Student: The target is a glutaredoxin domain-containing protein from Candidatus Schekmanbacteria.

Target sequence: MNYDGILFLLRNDKKFCPNCEELRSIWLQNNLSKKIEIKHIDWEDRSEVIKALGEKGCPQFQILTDDKIPGIEVKEYNRNRYLTSVYDISLWWNKKYGAPVRASKE

Starting minibinder: NKEDKKFLKNFKKALKQMIKEGAKKEDIVDFGVSSYVYAVRNPKISIKPPEEIDKVIDKQLEEGGKDKQKEEVKKEFEKEVEKRRKYLQ

Computed backbone of the complex, before any changes:
């Protein structure tokens, strides 16, 4: 299956990532599982997301398509295009899929 | 209000599909918790989570033939919500 992107989320079994859970809810409620793959990152081992996107934070969204959406500043690491804010990620999903946008920037 | 109805409708629809596809109890709990976090952080939503989310979970487990799982799912959901409540105030 060809995904449009990869969403990197911290696991929620030991510690709490509210930003991750907000995006997971949007992902589930808008049936994005066929378009966006989730990869779970351990709090103690962030090597997978660092290797892919150069930053250890979560959530992060790697864009796998060549879509260019006006008004969204896309970051780049080793030719991997990505977003790091819940607002930017939800806006990208809104423009691509019609999913809701987070009400405020963070 | 319209945003509350839209949220609950979308949650119900997604949860129904998840159960139909054979989701495990922990997956159902995780979705409920994620939806609770989303609802609490969304200023346009005025429902009183977790009670409204719990009602939807119970009903969808019944309709999906998972009645035996209801008490365990409810207990775990409420436990996980309580862990997070103070960080979402």

Tutor: Every structure and binding effect we discuss is a computed prediction, not a measurement.

Student: The first variant is R41Y+V56Q. What do those binder residues touch?

Tutor: R41 forms a salt bridge with target E22 and hydrogen bonds with N19 and the P18 backbone, though it lies near the target's positive R102. V56 has no lasting contact. The variant scores below the starting design, which remains the baseline. Its placement is uncertain, but losing arginine's polar contacts may be costly in this setting.

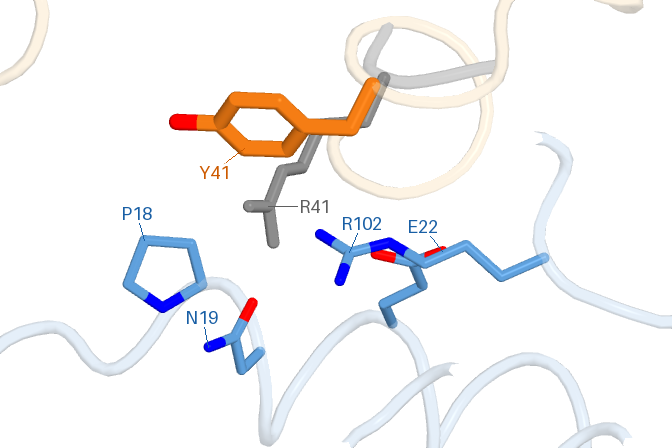
R41Y overlaid on the earlier pose near target P18, N19, E22 and R102, with the old side chain gray, the new orange and target residues blue. Throughout, dashed lines are the polar contacts of just the one model drawn; the text follows the consensus of the predictions, so the two can differ.

Student: What about F11E+R41G?

Tutor: F11 only grazes target Q29, while R41 holds that polar network. The calculation disfavors the pair and yields no reliable pose. Glycine gives up the side chain and tends to weaken helices, and glutamate may disturb packing around position 11.

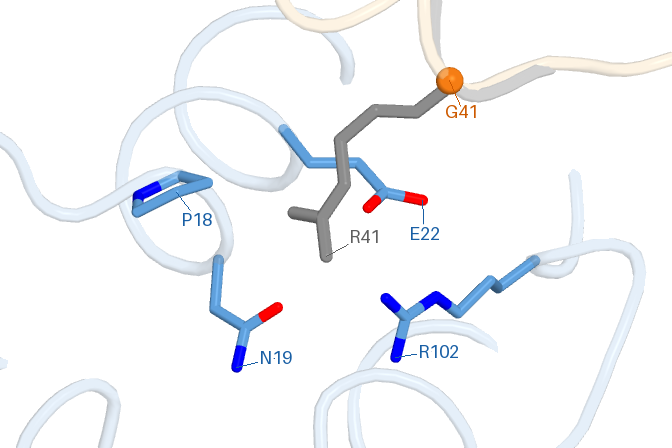
R41G overlaid on the earlier pose near target P18, N19, E22 and R102.

Student: And D30N+Y38L, both in the second helix?

Tutor: D30 brushes target N12 and E21, and Y38 rests against target S25 and I26. This variant is predicted to stabilize the complex and becomes the baseline. Binder N30 makes a backbone hydrogen bond with target R24, L38 adds contact with target E22, and binder S35 gains a hydrogen bond to target S25. Removing a negative charge near E21 may help, as may leucine's fit, but their effects aren't separated.

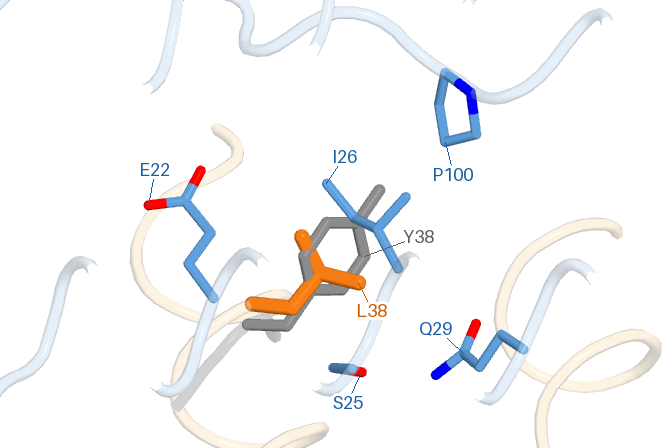
Y38L beside target E22, S25, I26, Q29 and P100.

Student: How does Q17K+E62K fare?

Tutor: Neither old residue touches the target consistently. The pair scores above the baseline and is carried forward. Binder K17 just reaches target N31, and K62 stays clear of the interface. Such sparse contact doesn't explain the gain.

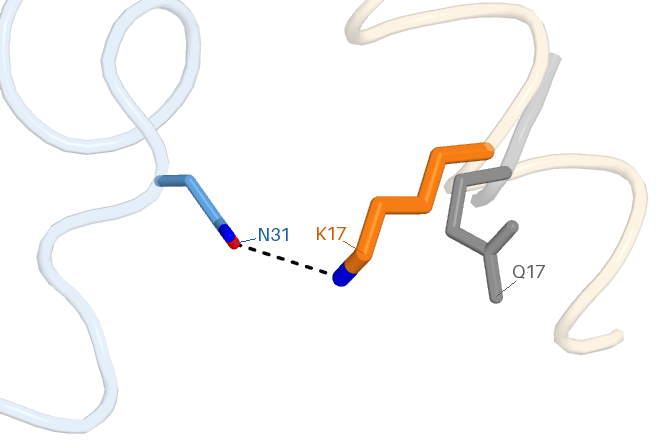
Q17K beside target N31.

Student: What happens with F31L+Y87H?

Tutor: F31 lies against target L28 and Q29, and Y87 against target F16. The swaps are predicted to be very harmful, and the binder can't be placed with confidence. Both shrink an aromatic side chain, so lost packing at either patch is plausible.

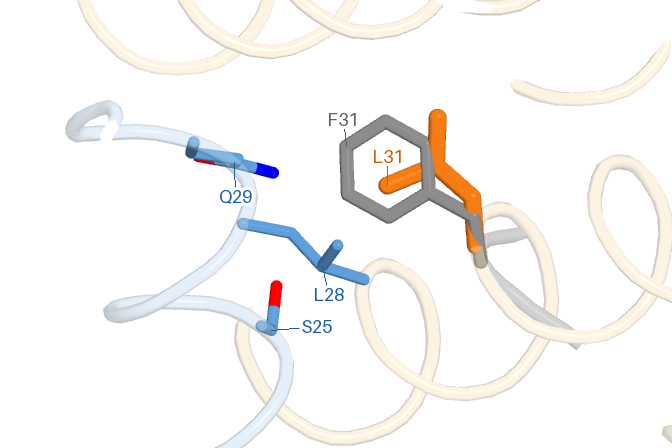
F31L beside target S25, L28 and Q29.

Student: Then K17N+M18A?

Tutor: K17 skims target N31, and M18 leans on target L28. This one scores far below the baseline, with no dependable pose. Alanine probably cannot cover L28 as methionine does, though asparagine, a poor helix former, could contribute.

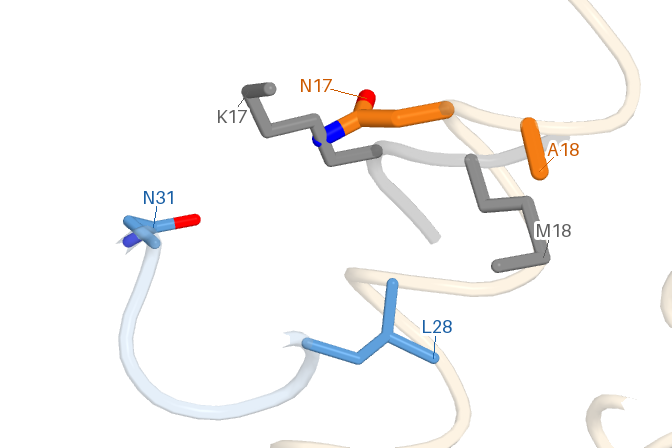
M18A and K17N beside target L28 and N31.

Student: What does N10L+L88N do?

Tutor: N10 contacts target Q29, and L88 contacts target F16. The calculation strongly disfavors the pair and leaves its position unresolved. A polar amide may be a poor substitute for leucine against the F16 ring, but N10L could share the blame.

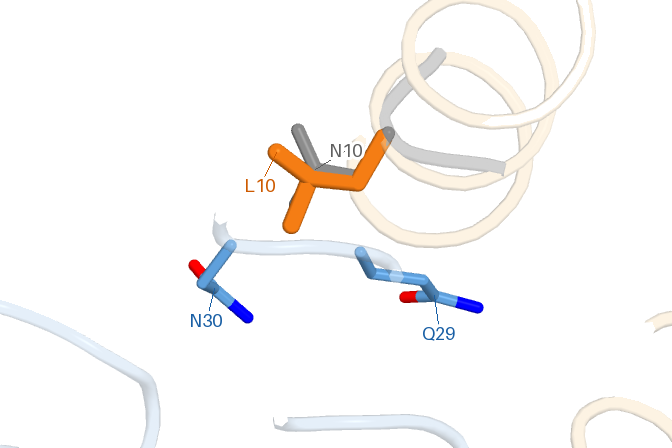
N10L beside target Q29 and N30.

Student: How about F11L+S34P?

Tutor: F11 is marginally in touch with target Q29. S34 hydrogen-bonds to target E21 and sits against S25. The variant is predicted to destabilize the complex greatly, and no trustworthy pose emerges. Proline is the likelier culprit, since it removes the hydroxyl and interrupts the helix's backbone hydrogen bonding.

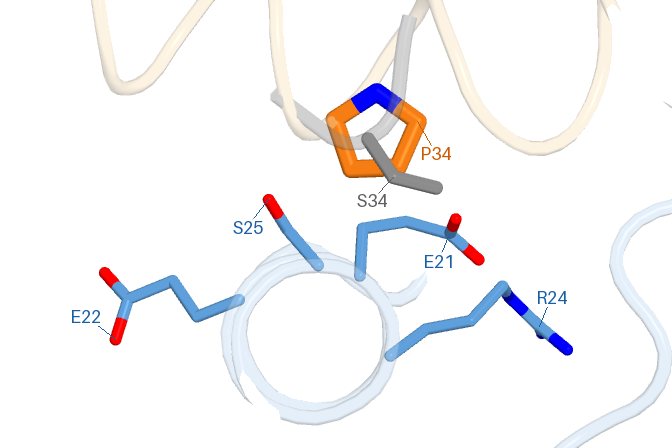
S34P overlaid on the earlier pose near target E21, E22, R24 and S25.

Student: And F31Y+S35F?

Tutor: F31 covers target L28 and Q29, while S35 hydrogen-bonds to target S25 and Q29. The result scores far below the baseline. With the pose uncertain, I can only infer that phenylalanine sacrifices serine's bonds and that the added bulk crowds the target helix.

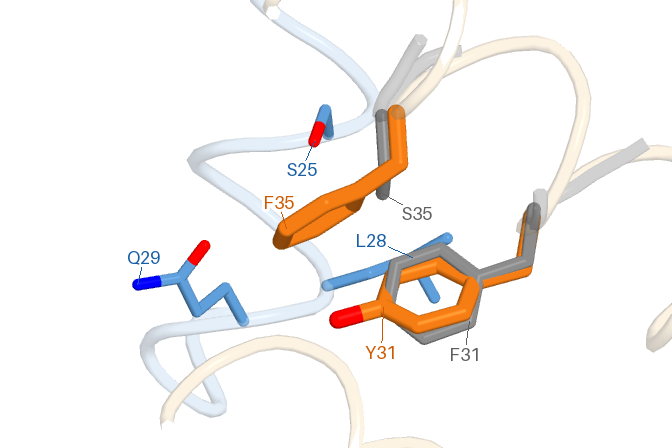
F31Y and S35F beside target S25, L28 and Q29.

Student: What comes of K17Q+R84D?

Tutor: K17 has its light touch on target N31, and R84 lies along target F16. Together the swaps are predicted to be very harmful, with no clear binding position. Short, negative aspartate may fail to replace arginine's long chain against the ring, although the variant also undoes Q17K.

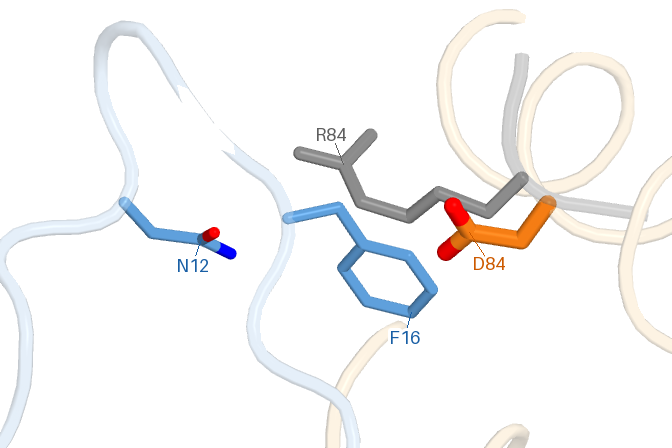
R84D overlaid on the earlier pose near target N12 and F16.

Student: What about A14K+R84Q?

Tutor: A14 sits just within reach of target L28 and Q29, and R84 rests on target F16. The pair is heavily disfavored by the calculation, and its placement is unreliable. Lysine may not fit where alanine does, or the loss of arginine may matter.

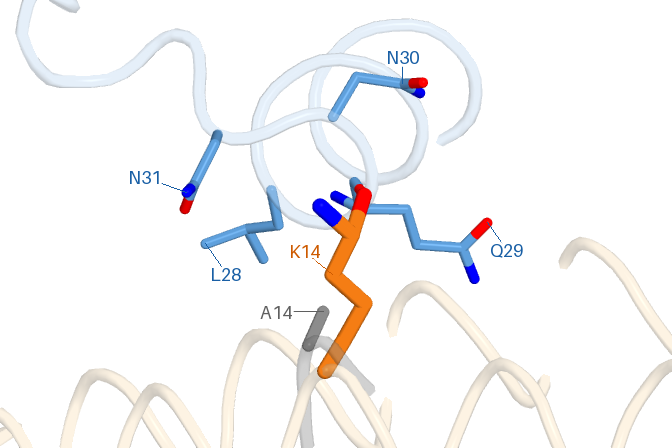
A14K beside target L28, Q29, N30 and N31.

Student: And A14S alone?

Tutor: From the same spot beside target L28 and Q29, it scores below the baseline. Yet binder S14 hydrogen-bonds to the L28 backbone, and binder S34 gains contact with target R24. A new hydrogen bond needn't be a net gain: burying a hydroxyl has a cost, and serine supports a helix less well than alanine.

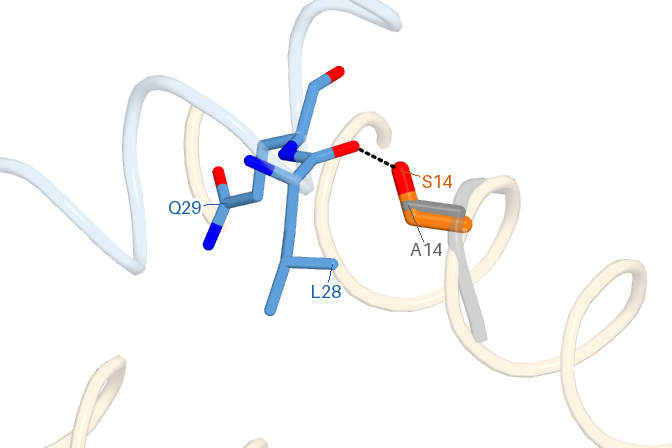
A14S beside target L28 and Q29.

Student: R41Y+V56Q comes up again, now on the current baseline. How does it do?

Tutor: R41 still contacts target P18, N19 and E22, close to R102, and V56 remains away from the target. This time the pair is predicted to stabilize the complex, and it becomes the baseline. The binder shifts, with Y41 lying against target F16 and P18. Binder K17 hydrogen-bonds to the target's Q29 backbone, M18 reaches Q29, and D27 reaches target L28. Binder N10 and S34 lose some packing. The swaps adopted since the first attempt may allow a pose in which aromatic packing outweighs the lost salt bridge.

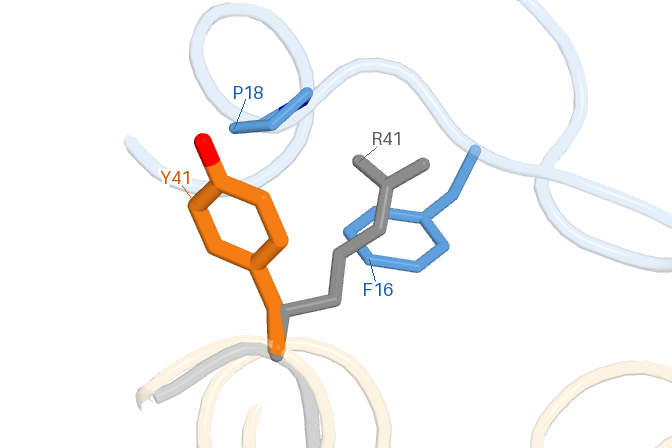
R41Y beside target F16 and P18, with the old binder overlaid on the new pose.

Student: What of A14K+V37E?

Tutor: A14 now nestles against target Q29, and V37 against target F16. The variant scores far below the baseline and has no well-defined pose. Lysine may again be too large, and glutamate would put a negative charge near the F16 ring and the target's acidic E21.

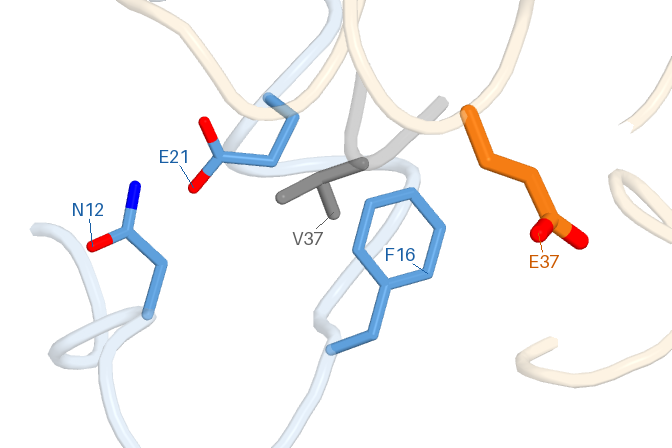
V37E beside target N12, F16 and E21.

Student: And V37Q by itself?

Tutor: It replaces the same valine next to target F16. The swap is predicted to be helpful and is kept. Binder Q37 touches target N12 as well as F16, and binder L38 also meets F16. A longer, uncharged side chain seems to fill this space better.

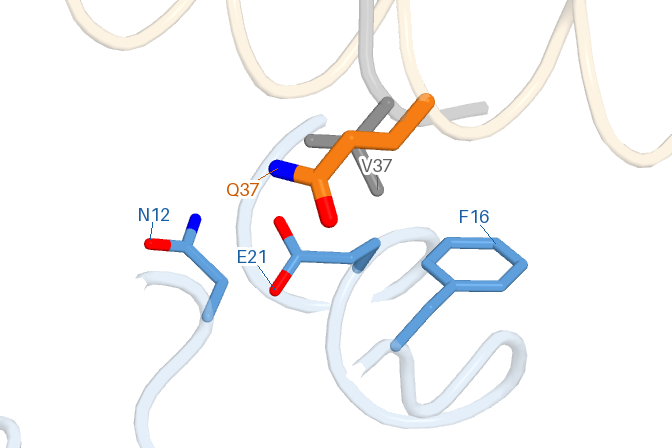
V37Q beside target N12, F16 and E21.

Student: How does Q37L+Y87D turn out?

Tutor: Q37 contacts target N12 and F16. Y87 hydrogen-bonds to the target's N12 backbone and lies along D13, K14 and K15. The calculation favors the pair, making it the baseline. Binder L37 keeps its neighbors and adds target E21, binder L38 moves from target F16 to P18, and D87 retains only target K14. Leucine's packing may offset the lost tyrosine contacts, or aspartate may suit the nearby lysines.

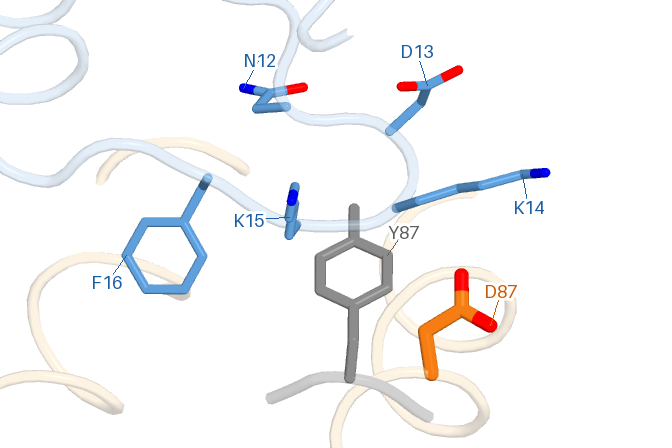
Y87D beside target N12, D13, K14, K15 and F16.

Student: Then N10D+D87Y, which restores the tyrosine?

Tutor: N10 no longer has a regular target contact, and D87 touches just target K14. This variant scores above the baseline and replaces it. Binder Y87 spans the target loop from N12 to F16 and regains its hydrogen bond to the N12 backbone. Binder F31 picks up target L28 and Y41 picks up target K105, while binder R84 loses target D13. Since D10 stays off the target, tyrosine is the likelier source of the gain, which suggests leucine drove the previous one. Neither swap is isolated, though.

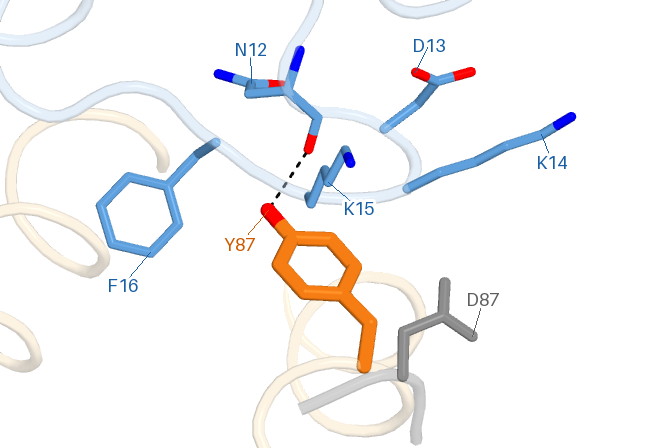
D87Y beside target N12, D13, K14, K15 and F16.

Student: What does S34N do?

Tutor: S34 hydrogen-bonds to both the side chain and backbone of target E21. The swap is predicted to destabilize the complex severely, so the baseline stands. Binder N34 loses those bonds and touches target L28 instead, and binder Y41 leaves target K105. Serine's small hydroxyl apparently fits a spot that the larger amide cannot.

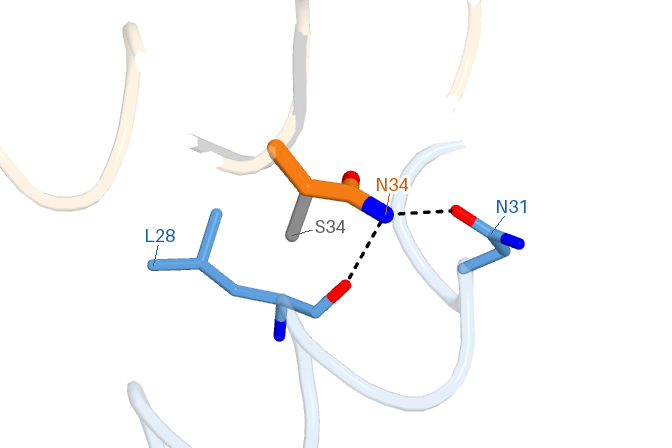
S34N beside target L28 and N31, with the old binder overlaid on the new pose.

Student: Which design is best overall?

Tutor: The baseline after N10D+D87Y, which scores far above the start and has a confidently predicted interface. Its net changes are N10D+Q17K+D30N+V37L+Y38L+R41Y+V56Q+E62K.

Final sequence: NKEDKKFLKDFKKALKKMIKEGAKKEDIVNFGVSSYLLAVYNPKISIKPPEEIDKQIDKQLKEGGKDKQKEEVKKEFEKEVEKRRKYLQ

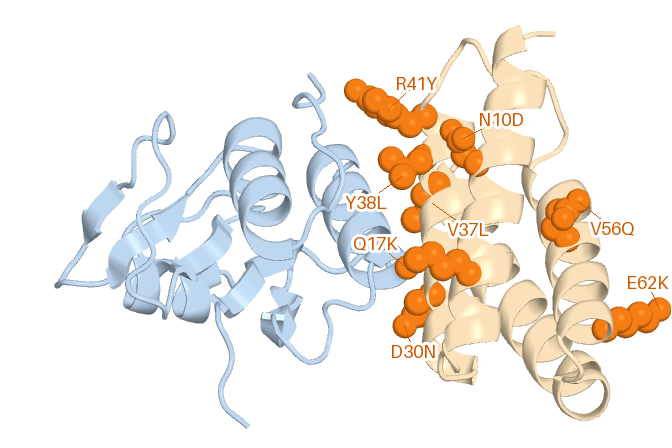
The final complex, with the target pale blue, the binder pale orange and side chains that differ from the start as orange spheres.

Student: So what does this target want from a binder?

Tutor: The predictions favor nonpolar and aromatic cover around target F16, supplied by binder L37, Y41, Y87 and L88. Y87 and R84 also hydrogen-bond to target N12. The benefit of tyrosine at 41 appears to depend on the surrounding sequence and pose.

At target L28 and Q29, the predictions favor a small binder A14 alongside hydrophobic M18 and F31, with K17 reaching the Q29 backbone. Between these patches, target E21 is best met by binder serine at 34, flanked by leucines at 37 and 38.

The clearest swaps to avoid are S34N and A14S, each disfavored on its own. Paired swaps give weaker warnings against proline at 34, bulk at 14 or 35, negative charge at 37, and shorter or more polar replacements at 18, 31, 84 and 88.